A nanobody against the sporulation protein Cse60

A methionine sits at the heart of this site, on a strand beside a helix, offering a binder both a greasy side chain and a stretch of backbone. It belongs to the sporulation protein Cse60 from an unclassified Candidatus Sumerlaeota, and our sequence may be just one domain. Every structure and every change in binding here is a computer prediction, not a measurement.

The target: MNINDDDKIVVSILTAGDEASLEEKINNYLRNNPDKVLVAMQLEQVEYHARTGVVDFGLLVIMTMKIKK

The starting nanobody: QVQLVESGGGSVQAGGSLRLSCAASGKTSSIKAMGWFRQAPGKEREGVAALFTAISFTYYADSVKGRFTVSLDNAKNTVYLQMNSLKPEDTALYYCAANTPRYVLVLAEGGYDYWGQGTQVTVSA

Co-folded model of the target and the binder:
Amino acid sequence: MNINDDDKIVVSILTAGDEASLEEKINNYLRNNPDKVLVAMQLEQVEYHARTGVVDFGLLVIMTMKIKK
Amino acid sequence: QVQLVESGGGSVQAGGSLRLSCAASGKTSSIKAMGWFRQAPGKEREGVAALFTAISFTYYADSVKGRFTVSLDNAKNTVYLQMNSLKPEDTALYYCAANTPRYVLVLAEGGYDYWGQGTQVTVSA
């Protein structure tokens, strides 16, 4: 039985310290990957807790991509 | 919990422009993404554009990229679709949609929980 090659899925994870930087990284990724279609996206906030008590803040996006035929 | 009302549809000659509006009401703070979809006669409904509210990210179908722009007015809870360089192939019933779960199926209708009733756009040759 031949396996269809239609639905190649790639997951990409991008991180940034703020919203504008994350948006720029997402747009750069899409620009550099014209063979891929953005199917799904999930944005997460992450916190990093230093031993000093300082809380660092970050953003993470999980992008589900489909490769165009 | 979220209600969407589209407006701004109409008839225009090819090469013309229209701006669609979608006013959101209800629990609008729960919205993670807004999308525009369209359905031409005899065709399946297709995603046109999406806007993510938290990061102001926008994404477009290849068929409209460079011609359509989606934007958000937070003060009015209104998303817009600016349609330029319109073609007869853009003729369709246009729907506004909203997503509230964290996971967004960007241009797939199954990723959107709330829908407007649609506004007609007709582009004549």

We number sequentially along each chain, without an antibody scheme. The methionine is target Met41. The nanobody's CDR2 covers it and the neighbouring helix, while CDR3 runs along its strand. Each design is compared with the template, our best design so far.

1. We begin in CDR2 with Ala54→Lys/Ser56→Gly, and computed binding goes up. Ala54 only grazes target Glu19 and Leu43, whereas lysine forms a salt bridge with the first and lies against the second. Position 56 brushes target Glu23 either way. The charge pair is the likely benefit, though the substitutions are not separated. Both enter the template.

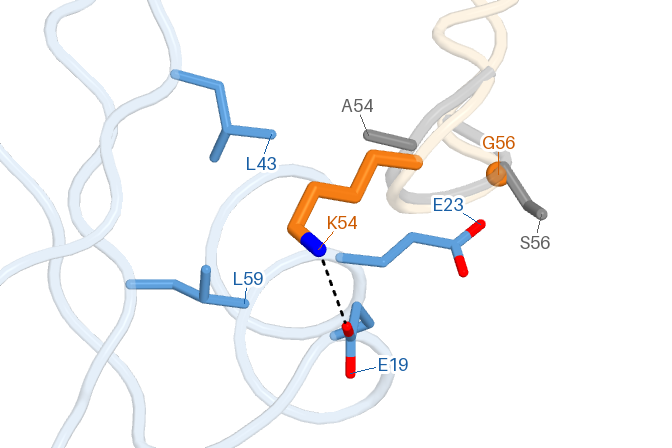
Ala54→Lys/Ser56→Gly near target Glu19, Glu23 and Leu43, with old side chains gray, new ones orange and target residues blue. In every panel, a dashed line is a polar contact in that particular model; only those that persist from model to model count as bonds in the text.

2. Pro101→Ser, in CDR3, is predicted to strengthen binding. Neither residue makes lasting contact with the target, so contacts cannot explain this. Perhaps removing proline's ring lets the loop settle more comfortably. We carry Ser101 forward.

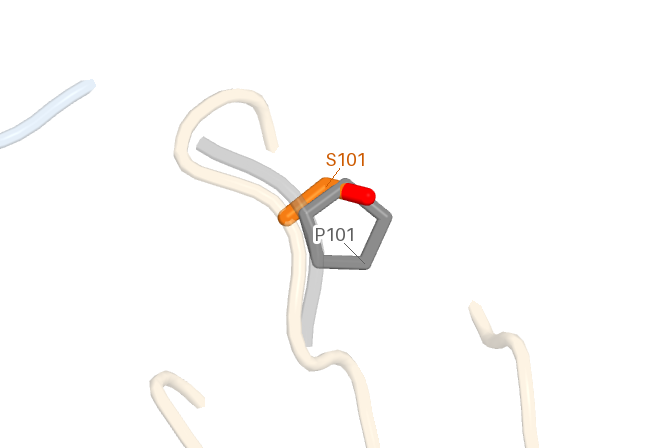
Pro101→Ser, with no target residue near enough to draw.

3. With Ile55→Lys/Arg102→Pro, computed binding falls steeply, and no reliable complex emerges. In the template, Ile55 rests against target Glu19 and Leu43, while Arg102 lies on target Gln42 and pairs with Glu44. A charge replacing a hydrophobic contact could be costly, as could a proline constraining CDR3. We keep the template.

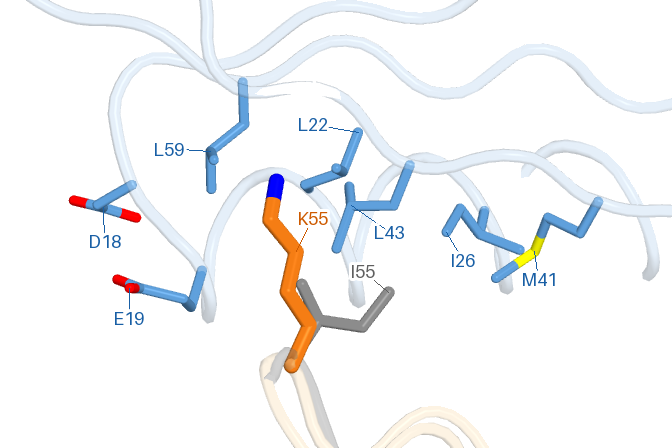
Ile55→Lys laid onto the template's pose, near target Glu19, Leu22 and Leu43.

4. Ile55→Leu/Ala108→Pro scores far below the template, with no trustworthy placement on the target. Leucine is as greasy as Ile55 but branches differently, and may fit less well against target Glu19 and Leu43. Ala108 hardly reaches target Met1, yet proline there could reshape CDR3. Either might be responsible, and neither stays.

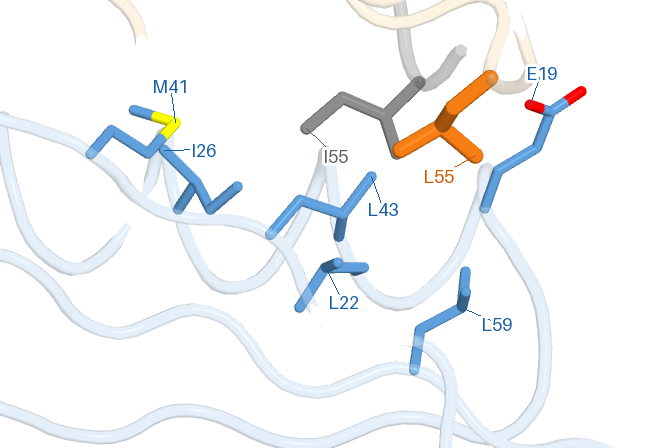
Ile55→Leu among target Glu19, Leu22, Ile26 and Leu43.

5. Now take Ile55→Tyr alone: it is predicted to bind much worse. The complex becomes uncertain, and this time we can blame position 55. The space by target Glu19 and Leu43 seems to suit isoleucine's compact, branched shape better than a large ring with a polar tip. Ile55 remains.

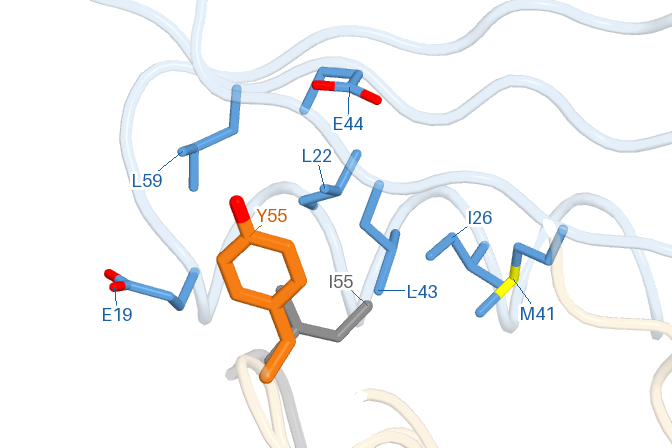
Ile55→Tyr beside target Glu19, Met41 and Leu43.

6. Arg102→Ser leaves computed binding essentially unchanged. Arginine's salt bridge to target Glu44 and its packing on Gln42 disappear, and serine only skims the strand from Met41 to Glu44. So this bridge appears dispensable, perhaps because water competes well for the charges. The template keeps its arginine.

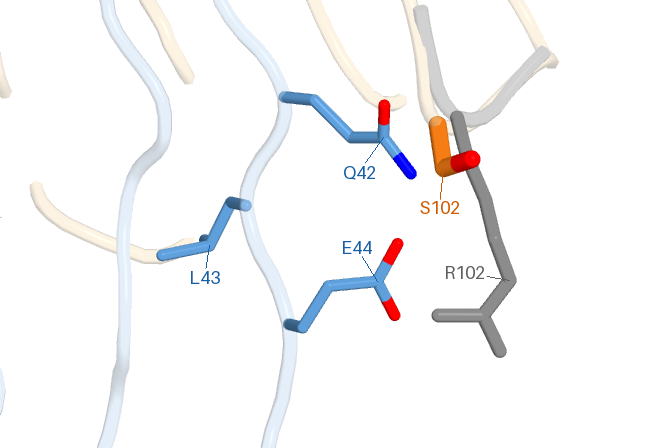
Arg102→Ser facing target Gln42, Leu43 and Glu44.

7. Lys54→Leu/Tyr59→Leu/Val104→Thr/Leu105→Phe is predicted to weaken binding sharply. Position 54 retains target Leu43 but loses the Glu19 salt bridge and its contact with target Leu59. The nanobody's position 59 still touches target Leu38, but gives up Leu30 and the hydrogen bond to Leu38's backbone. Thr104 preserves the backbone bond to target Met41, and Phe105 gains packing on Ala40.

Elsewhere, the nanobody's Phe57 leaves target Asn27, and its framework Asp62 loses a salt bridge to target Lys68. The added hydrophobic contact apparently cannot cover these losses, so the template stands.

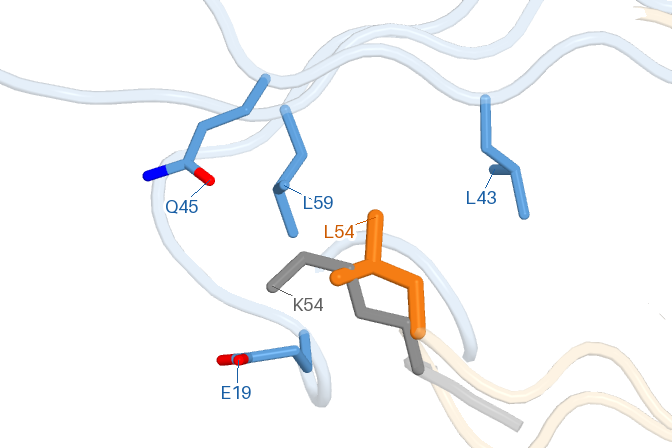
Lys54→Leu near target Glu19, Leu43 and Leu59.

8. Computed binding goes far down with Phe52→Ile/Phe57→Tyr/Tyr59→Asp/Arg102→Asn. Ile52 still meets target Met41. Tyr57 keeps target Leu30 and Leu38 and takes over Tyr59's hydrogen bond, but abandons Ile26, Asn27 and Met41, while Asp59 is left almost without contacts. Asn102 trades the target Glu44 bridge for packing and a backbone bond at Leu43.

The pose shifts, too: Ile55 moves to target Glu23 and Ile26, and the nanobody's Lys32 replaces Lys54 against target Leu43. Thinner aromatic cover of the hydrophobic patch is a plausible cause. None of this is kept.

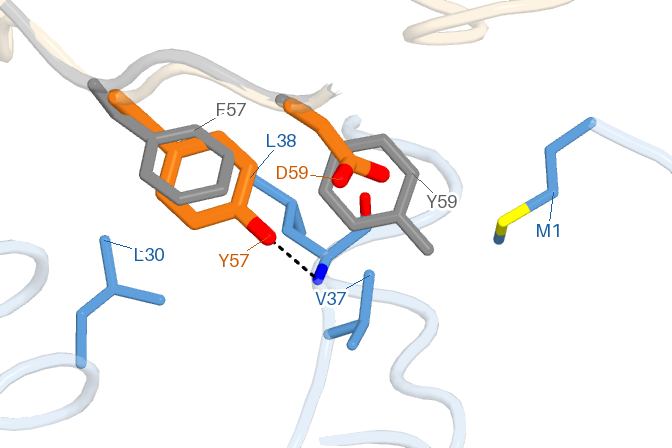
Phe57→Tyr/Tyr59→Asp near target Leu30, Val37 and Leu38, with the old binder laid onto the new pose.

9. Phe57→Asp is predicted to diminish binding greatly, leaving no dependable pose. Phe57 spans target Ile26, Asn27 and Leu30 on the helix and Leu38 and Met41 on the strand. Aspartate is too short to cover that surface and would bring a charge among mostly greasy side chains. We retain Phe57.

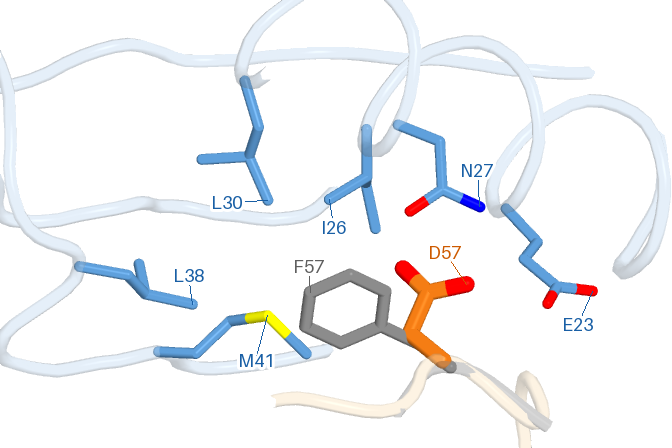
Phe57→Asp laid onto the template's pose, near target Ile26, Leu30, Leu38 and Met41.

10. The combination Lys54→Ser/Phe57→Met/Val104→Met/Leu105→Ser scores far below the template and yields no convincing complex. Serine cannot supply Lys54's charge for target Glu19, and methionine lacks Phe57's broad, flat face. Val104 bonds to target Met41 through its backbone and Leu105 makes little contact, so I suspect CDR2, without being able to isolate it. The template is unchanged.

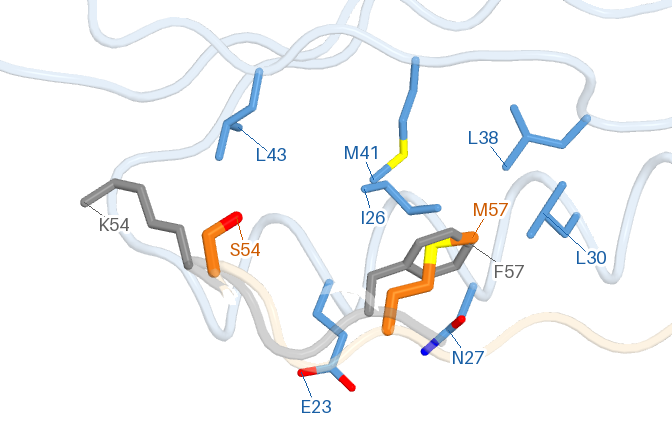
Phe57→Met/Lys54→Ser near target Ile26, Leu38, Met41 and Leu43.

11. Ala33→Ser/Thr53→Val/Arg102→Ser/Leu105→Glu is predicted to boost binding. Ser102 replaces arginine's contacts with a backbone hydrogen bond to target Leu43 and a hydrogen bond to Glu44, and neighbouring Tyr103 now reaches target Gln42. Positions 33, in CDR1, and 53 stay clear of the target, and position 105 still only grazes target Val39 and Ala40.

Remember that Arg102→Ser alone makes no appreciable difference. The accompanying substitutions may help CDR3 lie closer along the strand, but we cannot say which. All four join the template.

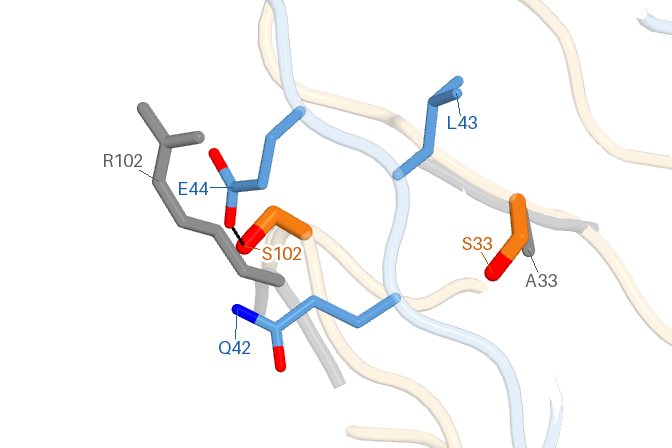
Arg102→Ser/Ala33→Ser, with target Gln42, Leu43 and Glu44.

12. With Phe52→Asp, the nanobody is predicted to bind much worse, and its placement becomes unclear. Phe52 lies on target Met41, and aromatic rings pair well with methionine's sulfur-containing side chain. A carboxylate offers no such surface and is costly to bury. Phe52 stays.

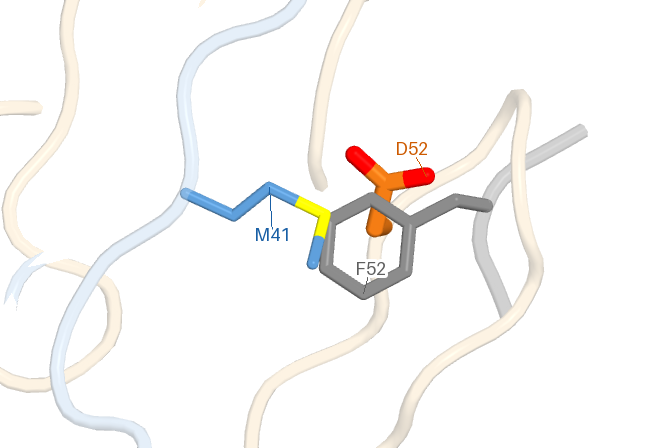
Phe52→Asp next to target Met41.

13. Val106→Lys sends computed binding sharply down, with no credible pose. Val106 nestles against target Leu38, Val39 and Ala40 and pairs its backbone with Val39. Lysine could in principle make that backbone bond, so the likelier trouble is a long, charged side chain on a hydrophobic surface. We keep valine.

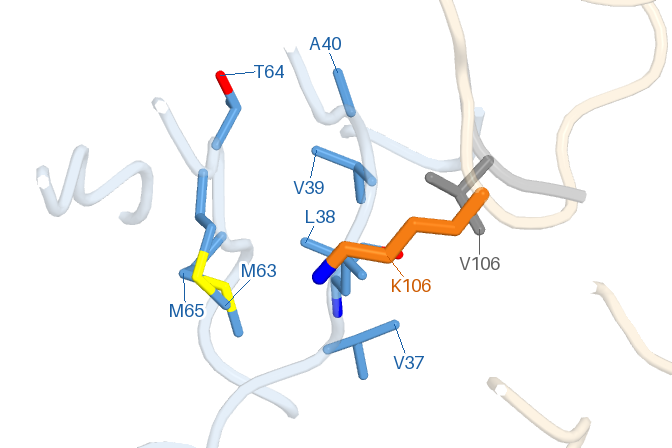
Val106→Lys laid onto the template's pose, beside target Leu38, Val39 and Ala40.

14. Phe57→Tyr/Tyr59→Arg is predicted to weaken binding greatly, and the complex cannot be placed with confidence. Both original rings cover target Leu30 and Leu38. The substitutions bring a hydroxyl and a positive charge to that greasy patch, and remove the tyrosine that bonds to Leu38's backbone. Their separate costs are unknown, and we discard both.

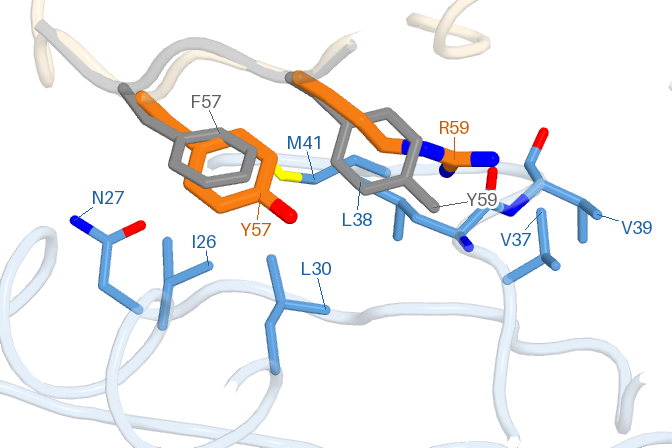
Phe57→Tyr/Tyr59→Arg laid onto the template's pose, near target Ile26, Leu30 and Leu38.

15. Lys54→Asn/Phe57→Trp/Tyr103→Phe/Val106→Ile scores far below the template. Asn54 loses the salt bridge to target Glu19 and most of lysine's packing. Trp57 reaches target Glu23 and hydrogen-bonds to Asn27, but leaves Leu30. Phe103 keeps tyrosine's contacts, and Ile106 adds target Met41.

Meanwhile, Tyr59's bond to target Leu38 and Asp62's bridge to target Lys68 both vanish. The larger side chains may push the nanobody out of position, though the missing lysine could matter as much. The template holds.

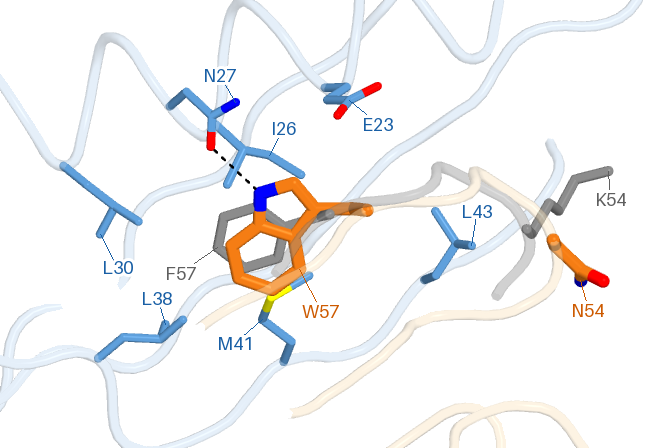
Phe57→Trp/Lys54→Asn near target Glu23, Asn27, Leu30 and Leu43.

16. For Ile55→Phe/Gly56→Ser/Ser102→Lys/Val104→Gly, computed binding drops a long way, and no pose is reliable. Phenylalanine may crowd Ile55's place by target Glu19 and Leu43, as tyrosine seems to, and Ser56 reverses an earlier substitution near target Glu23. Lys102 removes the serine that bonds to target Glu44, while glycine may loosen the backbone pairing with Met41. We cannot apportion blame, and adopt none.

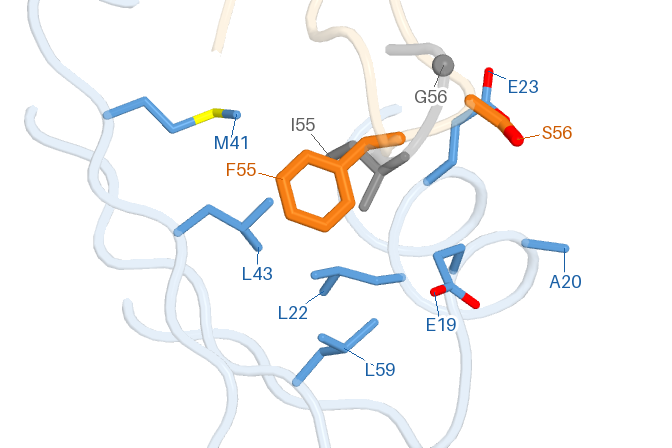
Ile55→Phe/Gly56→Ser laid onto the template's pose, near target Glu19, Glu23 and Leu43.

The best overall is design 11, which has a confidently modelled interface and is predicted to bind far better than the start. It carries Ala33→Ser/Thr53→Val/Ala54→Lys/Ser56→Gly/Pro101→Ser/Arg102→Ser/Leu105→Glu.

Its sequence: QVQLVESGGGSVQAGGSLRLSCAASGKTSSIKSMGWFRQAPGKEREGVAALFVKIGFTYYADSVKGRFTVSLDNAKNTVYLQMNSLKPEDTALYYCAANTSSYVEVLAEGGYDYWGQGTQVTVSA

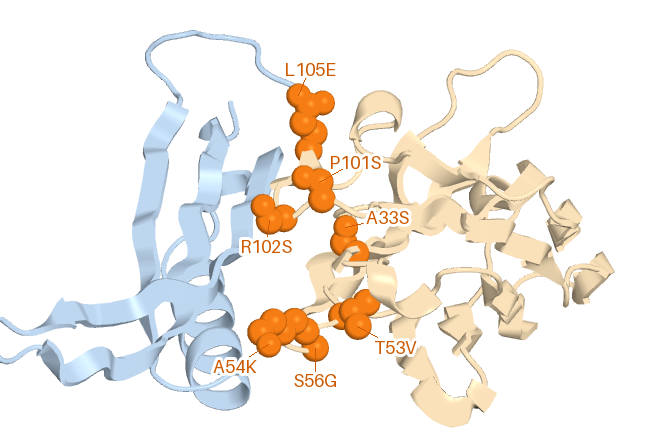
The final complex, with the target pale blue, the nanobody pale orange and side chains that differ from the start as orange spheres.

So what does this target want? The predictions favor hydrophobic cover between its helix and strand: Phe52 on target Met41, Phe57 across target Ile26, Leu30, Leu38 and Met41, and Tyr59 hydrogen-bonded to target Leu38. They favor compact, branched side chains at binder positions 55 and 106. At the edges, the best model pairs Lys54 with target Glu19 and Asp62 with target Lys68.

Along the strand, the predictions favor backbone pairing of binder positions 102, 104 and 106 with target Leu43, Met41 and Val39, with Tyr103 resting on Ala40 and Gln42. Serine suffices at 102, and a salt bridge to target Glu44 looks optional. The clearest things to avoid, each tested alone, are aspartate at binder position 52 or 57, lysine at 106 and the bulky tyrosine at 55.